# Side-chain swaps in a minibinder against a peptidylprolyl isomerase

Target, a eukaryotic peptidylprolyl isomerase: MAAKFTKTVLEAGSGPLPQAKQFVTVAADLYLAEGNVGIWSTHKPSGFLFPANKPNPFTYQAGVGSVVPGWEEGVASMQVGEKARLQIPWQYAYGASGNPGFKIPPKADLIFEITVLSVK

Starting binder, 79 residues: QEELSEEELVEIVEIFKEELIEPLAERLGVDPDDPFFFNIFFADLLNRFDYVDDDDLERVYELFRKVFKEVKEEIEREQ

Modelled complex:
């Protein structure tokens, strides 16, 4: 079985690791690995659902299926304050179906550059 | 810390309902069962409420889950 993610630490953290059912807040950039095509960023003004004009950190509940398996496992290994690049094989991302709503094609490997900002 | 007031909860519920109709009617082409969509939607909506703090997150998240399900089911009944 291939690993669910490959992690490269960019900045060390010093806080706790996220635990199941905690709310994790991250700053993140998502790319398609092929071509390094940017898909989504918390660092840019975002208007996905609303006319937004500021960066919007992403908060989700860990360990309950809120994010794809490679993201879940990758972030579970990251301390608060840590910034890392996660390479996630498509099998542990959006699979053969992809995610058309986010313009992620079938069998797309993903790269997440993630900073864990807080856990609650 | 103090609980969210009833006025704040009503405001949150009404905004959740108003904003969920269009995306769930597939105008944006997203899968309503996609957890990534659900959580991005929650994060965007949560950002509109300056008075919701960290202690309120689980309560507001559960409220969002309920409203999301209700609006989704209503739209599916209508087509």
């Amino acid at each position: 079985m291939a690993a669910k993610f490959t992690k490269t630490v960019l900045e060390a953290g010093s806080g706790p690791l996220p635990q199941a059912k905690q709310f994790v807040t991250v700053a993140a950039d998502l790319y398609l690995a092929e071509g390094n095509v940017g898909i989504w960023s918390t660092h840019k003004p975002s208007g996905f659902l609303f006319p937004a004009n500021k960066p919007n950190p992403f908060t989700y509940q860990a360990g309950v299926g809120s994010v794809v398996p490679g993201w879940e496992e990758g972030v579970a290994s990251m301390q608060v304050g840590e910034k890392a690049r996660l390479q996630i094989p498509w099998q542990y991302a959006y699979g053969a179906s992809g995610n058309p709503g986010f313009k992620i094609p079938p069998k797309a490997d993903l790269i997440f550059e993630i900073t864990v900002l807080s856990v609650k | 810390q103090e609980e969210l007031s009833e006025e704040e909860l009503v405001e949150i519920v009404e905004i959740f309902k108003e904003e969920l109709i269009e995306p769930l009617a597939e105008r944006l082409g997203v899968d309503p069962d996609d957890p990534f969509f659900f959580n991005i939607f929650f994060a965007d909506l949560l950002n509109r409420f300056d008075y919701v703090d960290d202690d309120d997150l689980e309560r507001v998240y559960e409220l969002f889950r309920k409203v999301f399900k209700e609006v989704k089911e209503e739209i599916e009944r209508e087509q």

The site on the target combined strand residues, including Phe23, Trp40 and Phe58 through Gln61, with loops carrying Phe48, Leu49, Phe50, Ser66 and Phe102. All structures and effects here were predicted, and none came from measurement. The starting binder had no reliably modelled position on the target. Each design made swaps in the best design so far and was compared with it.

## Design 1: Phe41→Leu + Asp44→Met + Arg48→Gln + Tyr61→His

These swaps were computed to be unfavorable and were dropped. Three lay in the binder's helix 2 and one in helix 3. Neither version docked convincingly, so contacts could not explain the difference.

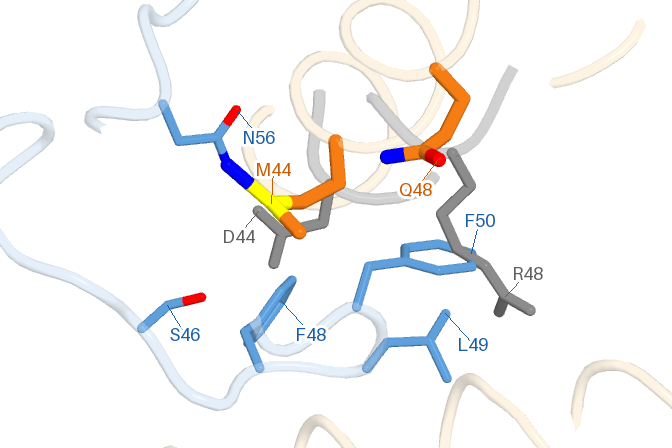
Asp44→Met + Arg48→Gln near target Phe48, Leu49 and Phe50, with old side chains gray, new ones orange and target residues blue. The close-ups each come from a single predicted structure, whose polar contacts are dashed; the discussion ignores those that don't recur across predictions.

## Design 2: Leu28→Lys + Leu57→Ile

The modelled interaction got stronger, and both swaps were kept. The binder now had a credible pose, with Ile57 in helix 3 against target Phe23, while Lys28 in helix 1 found no consistent partner. An aliphatic side chain suits an aromatic face, but neither swap could be credited alone.

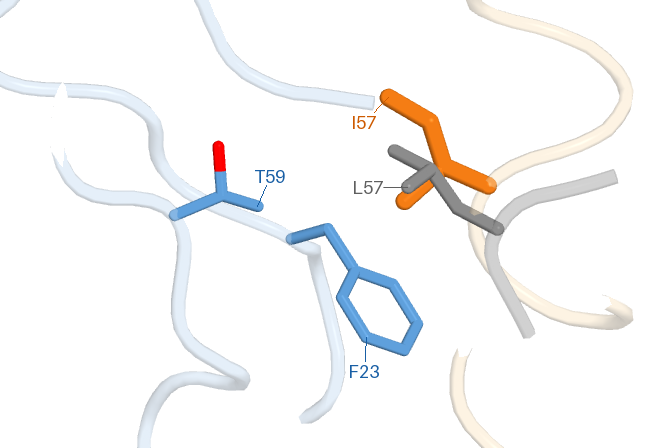
Leu57→Ile beside target Phe23 and Thr59.

## Design 3: Ala43→Ser

Computed binding went up, and the serine stayed. Like alanine, it sat against target Phe58, but it also hydrogen-bonded to the backbone of target Thr59. Nearby in helix 2, binder Leu46 gained packing on that threonine, and binder Asn47 bonded to the target's Pro57 backbone. Adding a hydroxyl with little extra bulk probably helped seat the helix along the strand.

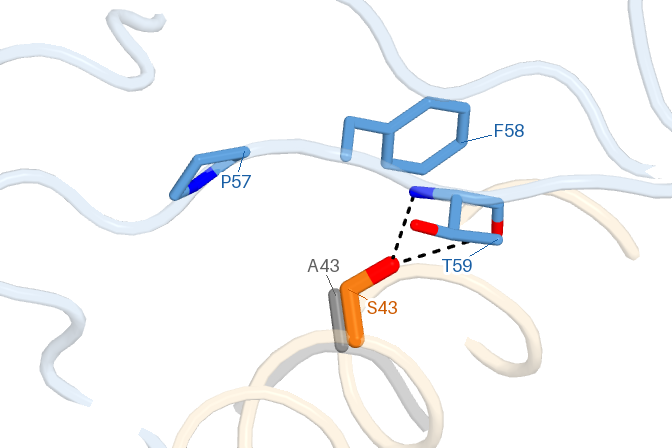
Ala43→Ser with target Pro57, Phe58 and Thr59.

## Design 4: Asn39→Ser

Predicted binding was essentially unchanged, so Asn39 remained. The shorter serine in helix 2 still touched target Phe58 but no longer reached Tyr60. Binder Tyr61 meanwhile picked up target Gln61, possibly offsetting the loss.

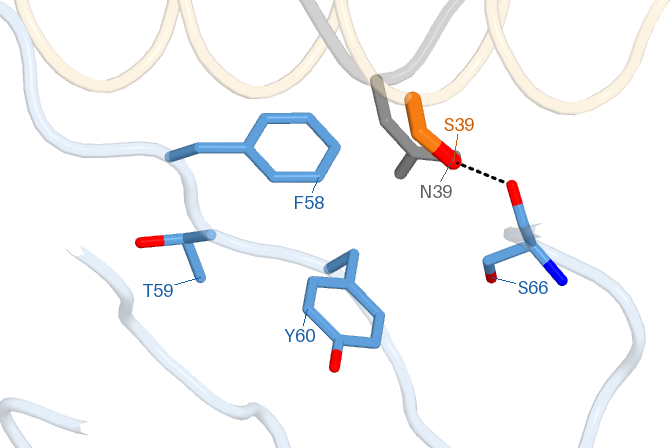
Asn39→Ser near target Phe58, Tyr60 and Ser66.

## Design 5: Phe42→Tyr + Leu46→Arg

This pair was expected to reduce affinity sharply and was discarded. Both original helix 2 residues had rested on target Thr59, and the variant had no dependable pose. A hydroxyl or a charge may have been costly in that close packing, though their effects were not separated.

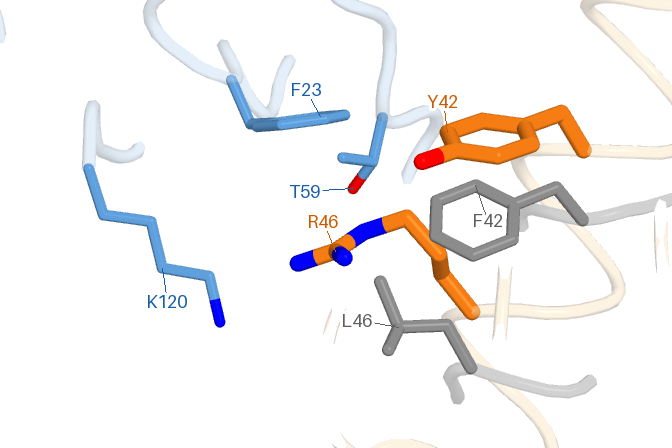
Phe42→Tyr + Leu46→Arg near target Phe23 and Thr59.

## Design 6: Leu45→Tyr + Glu58→Gln

Computed binding hardly moved, and neither swap was retained. In helix 3, Gln58 preserved the packing on target Phe23 and added a hydrogen bond to target Gln61. In helix 2, Tyr45 gave up leucine's contact with target Phe50. Binder Glu19 and Ile40 also lost target Phe50 and Trp40, respectively, so gains and losses may have cancelled.

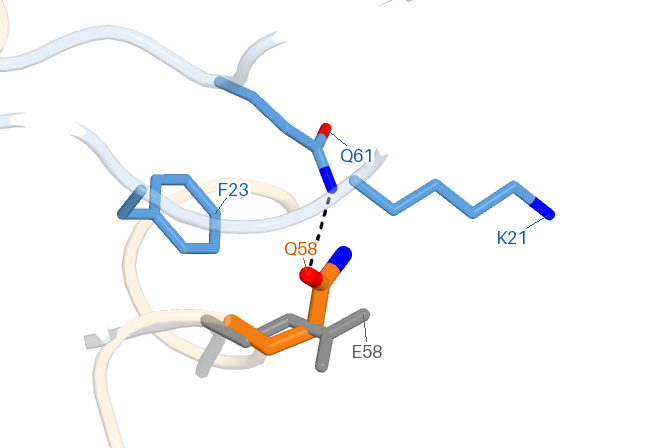
Glu58→Gln with target Lys21, Phe23 and Gln61.

## Design 7: Leu45→Phe + Asp54→Ala + Glu58→Arg + Tyr61→His

The combination was computed to be favorable, and all four swaps were carried forward. Binder Arg58 and His61 stayed against target Phe23, and the long arginine also hydrogen-bonded to the backbone of target Lys21. Ala54 only grazed target Lys120, where aspartate had packed. Phe45 lost the contact with target Phe50, while binder Phe16 gained one. Removing two acidic groups near target lysines might have seemed costly, and the benefit could not be assigned to any one swap.

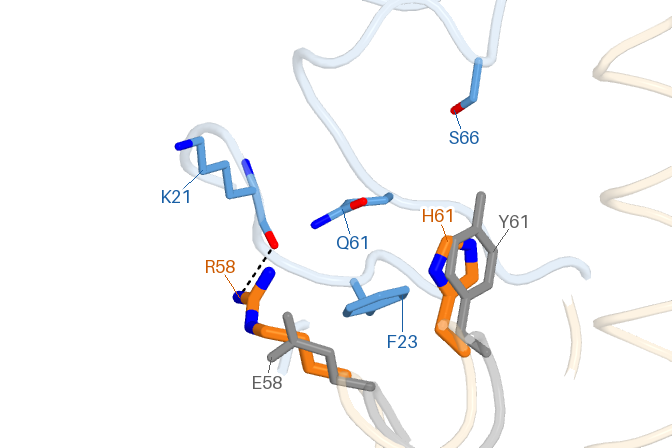
Glu58→Arg + Tyr61→His near target Lys21, Phe23 and Gln61.

## Design 8: Asn47→Arg + Ile57→Arg

The modelled interaction got much weaker, and the pair was rejected. Binder Asn47 had hydrogen-bonded to target Asn56 and the Pro57 backbone, while binder Ile57 had leaned on target Phe23. With the arginines, no convincing pose remained. Long, charged side chains plausibly fitted poorly at one or both of these close contacts.

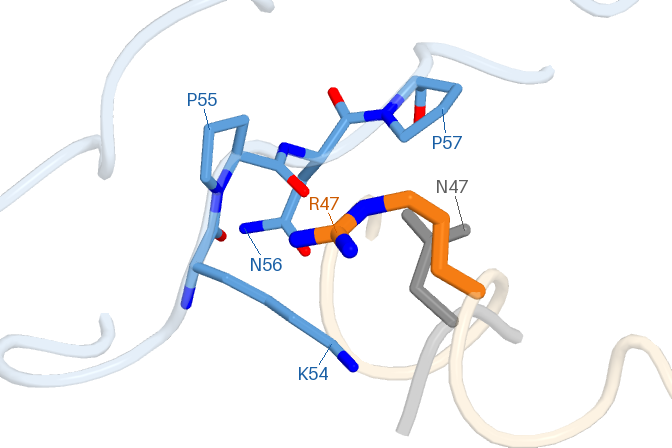
Asn47→Arg laid onto the earlier design's pose, near target Lys54, Asn56 and Pro57.

## Design 9: Leu20→Lys + Lys28→Arg + Pro35→Ile + His61→Phe

Computed binding went down, so the set was left behind. Binder Ile35 touched target Ser66 as proline had, and Phe61 added target Gln61 to its Phe23 contact. Binder Lys20 and Arg28 only brushed the target's loops. Binder Val30 lost target Gly101 and Phe102, which may have mattered, as might removing a proline from the beginning of helix 2.

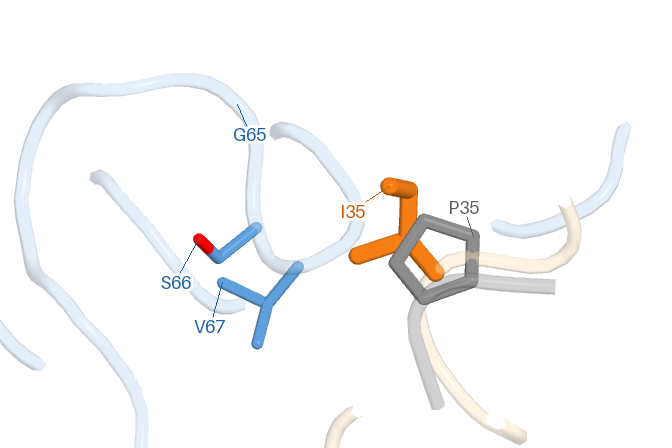
Pro35→Ile beside target Gly65, Ser66 and Val67.

## Design 10: Ile40→Met + Ser43→Met

A large drop in affinity was predicted, and both swaps were dropped. Binder Met40 reached target Trp40 and Phe48 in addition to Phe58 and Phe102. Met43 spread over target Asn56 through Phe58 but lacked serine's bond to the Thr59 backbone, and binder Val30 again lost its contacts. The methionines touched more of the target, yet their bulk may have disturbed the seating of helix 2.

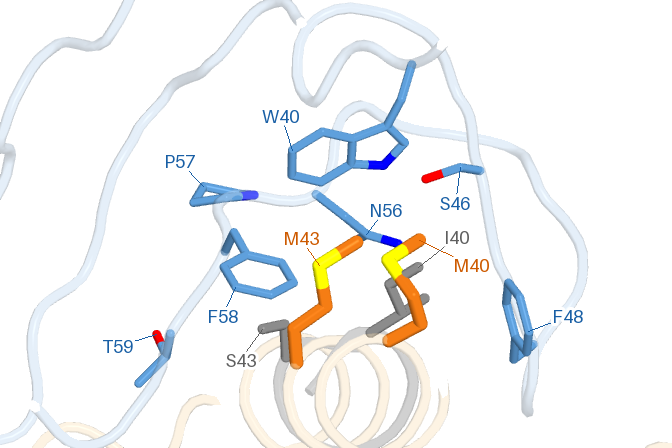
Ile40→Met + Ser43→Met among target Trp40, Phe48, Phe58 and Thr59.

## Design 11: Phe36→Tyr

This swap was computed to be unfavorable and was not kept. From helix 2, Phe36 had reached into a pocket of target Trp40, Phe58, Trp71 and Phe102. Tyrosine held all but Trp71, and binder Val30 lost target Gly101 and Phe102. The hydroxyl found no hydrogen-bond partner on the target, so burying it among aromatic rings was a likely cost.

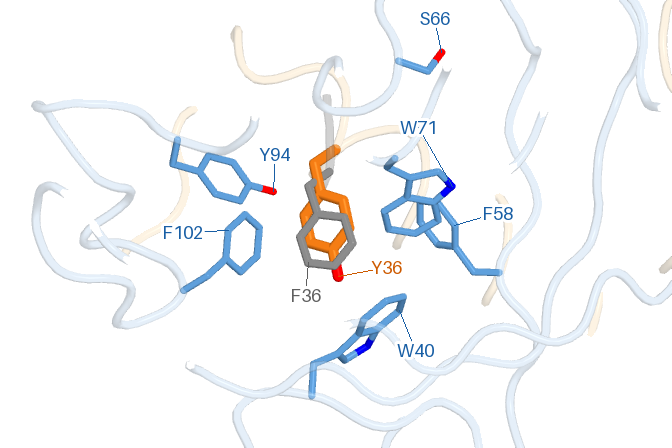
Phe36→Tyr among target Trp40, Phe58, Trp71 and Phe102.

## Design 12: Phe36→Tyr + Arg58→Tyr

The modelled interaction weakened here too, and the best design so far stood. Binder Tyr58 reproduced arginine's contacts with target Phe23 and the Lys21 backbone, but Tyr36 retained only target Phe102. Since Phe36→Tyr had been unfavorable alone, it was the likelier cause.

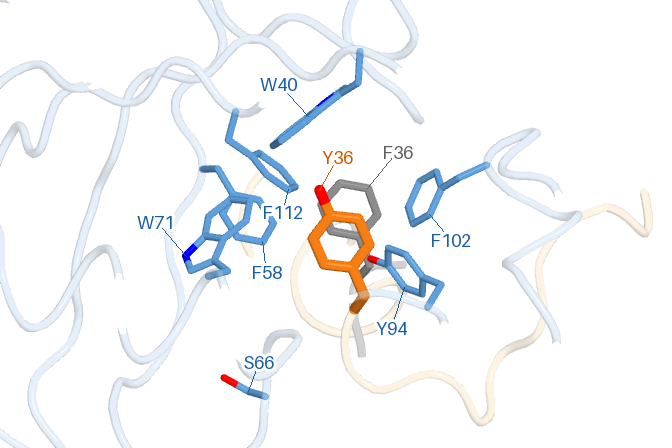
Phe36→Tyr near target Trp40, Phe58, Tyr94 and Phe102.

## Design 13: Ile57→Ala

Computed binding fell steeply, so isoleucine stayed. Alanine still touched target Phe23, and the contacts gained and lost elsewhere did not account for so large a change. A methyl group presumably covered too little of the ring, or gave less support to the binder's own helix packing.

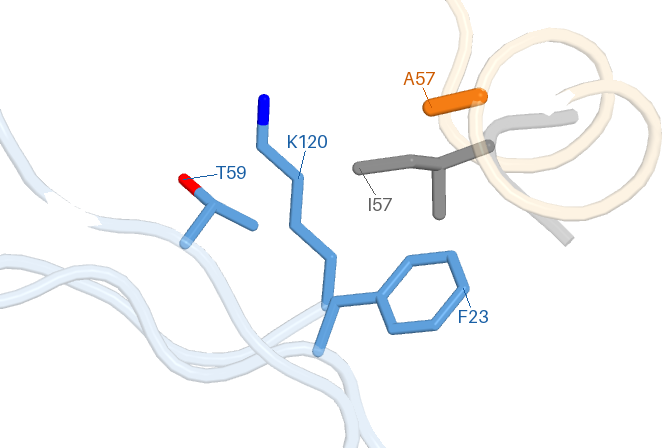
Ile57→Ala near target Phe23, Thr59 and Lys120.

## Design 14: Phe36→Glu + Phe42→Val

These swaps were expected to reduce affinity greatly and were discarded. Binder Glu36 hydrogen-bonded to target Tyr94 and still touched Phe102, but left Trp40, Phe58 and Trp71. Val42 lost phenylalanine's contact with target Phe23, and binder Arg58 lost its bond to the target's Lys21 backbone. The new polar contact apparently could not replace the packing of two rings.

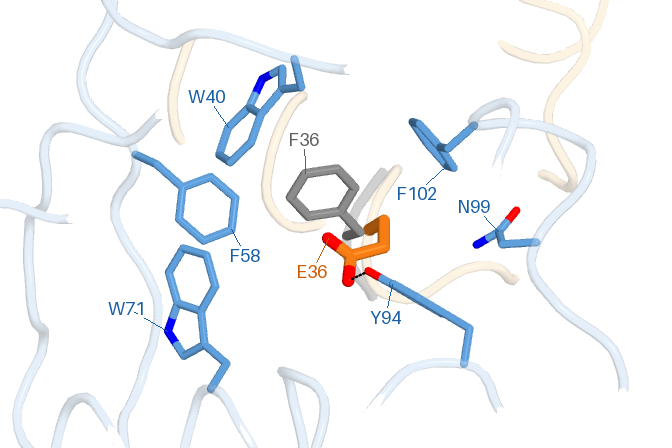
Phe36→Glu with target Trp40, Phe58, Tyr94 and Phe102.

## Design 15: Lys28→Arg

The swap was computed to be about neutral, and lysine was retained. Arginine lay against target Phe48, whereas lysine had only skimmed target Gly47 and Gly101, but binder Asp44 lost its packing on target Phe50. This peripheral position seemed to accept either basic residue.

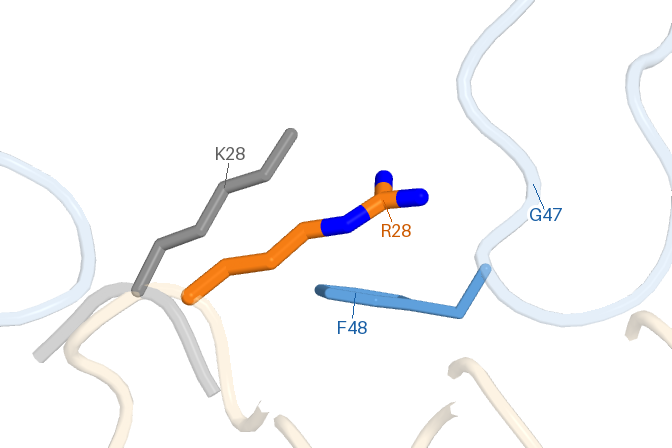
Lys28→Arg beside target Gly47 and Phe48.

## Design 16: Glu22→Lys

This charge reversal was expected to enhance affinity and was adopted. Neither residue at this helix 1 position held a stable target contact. Elsewhere, binder Leu24 gained target Phe48, Phe42 gained target Thr59, and Asp44 bonded to the target's Leu49 backbone, while binder Phe36 lost target Trp71. The effect was presumably indirect, perhaps through the acidic binder's charge balance.

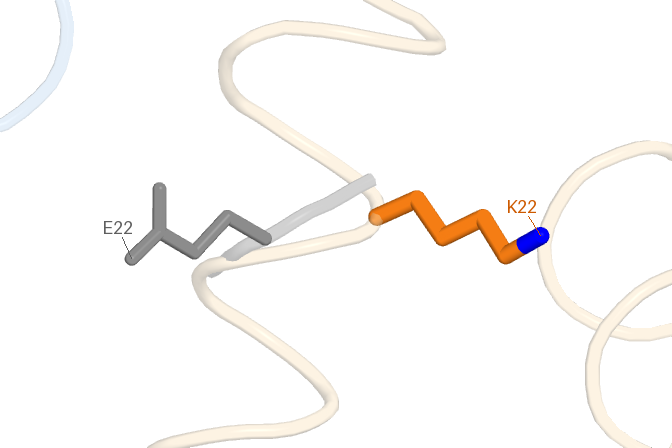
Glu22→Lys with the old binder laid onto the new pose and no target residue close enough to draw.

## Design 17: Asp44→Met

The modelled interaction stayed about as strong, and aspartate was kept. From helix 2, it had hydrogen-bonded to target Ser46, Asn53 and the backbones of Leu49 and Phe50. Methionine retained only the packing on the last two. Those bonds may have been worth little once the cost of stripping water from a carboxylate was paid.

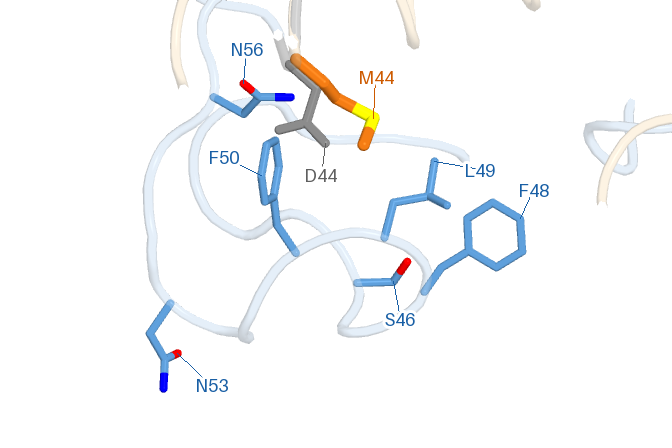
Asp44→Met near target Ser46, Leu49, Phe50 and Asn53.

## Design 18: Val30→Met + Phe41→Ile

Computed binding rose, and both swaps were kept. In the loop before helix 2, Val30 had touched only target Gly101, whereas the longer Met30 also reached target Phe48 and Phe102. Ile41 made only glancing contact with target Phe48 and Leu49, where phenylalanine had packed, and binder Asp44 lost its bonds to target Ser46 and Leu49. Methionine bridging two rings was a plausible source of the gain, but it was not tried alone.

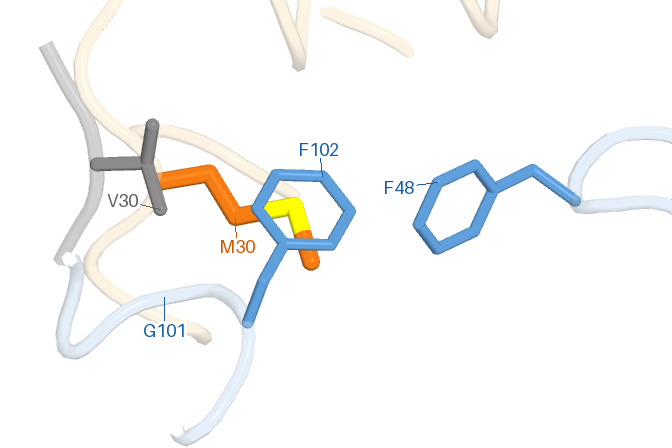
Val30→Met with target Phe48, Gly101 and Phe102.

## The final design and what the target wants

Design 18 was the best overall, with far stronger predicted binding than the start and a confidently modelled interface.

Final sequence: QEELSEEELVEIVEIFKEELIKPLAERKGMDPDDPFFFNIIFSDFLNRFDYVDADDIRRVHELFRKVFKEVKEEIEREQ

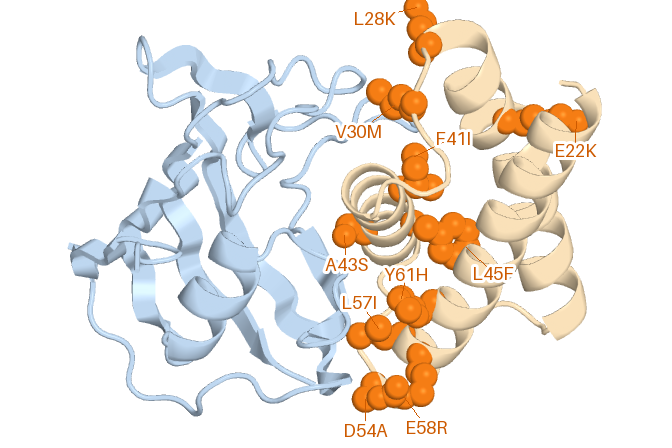
The whole final complex, with the target pale blue, the binder pale orange and side chains that differ from the start as orange spheres.

The predictions favored hydrophobic cover for the target's aromatic patches. Binder Phe36 and Ile40 occupied the Trp40, Phe58 and Phe102 pocket, with binder Met30 and Leu24 extending the cover over target Phe48. At target Phe23, the binder needed a substantial nonpolar residue such as Ile57, flanked by Phe42, Arg58 and His61.

Between these patches, the models favored compact polar side chains that could bond to the target's backbone: binder Ser43 to Thr59 and binder Asn47 to Pro57. Binder positions 28, 39 and 44 tolerated the single swaps tried, and Lys22 helped from outside the interface.

The clearest things to avoid were tyrosine at binder position 36 and alanine at 57. Charges at 36, 46, 47 or 57 and methionines at 40 and 43 were also computed to be unfavorable, though only in paired swaps. Extra contacts alone did not reliably strengthen predicted binding.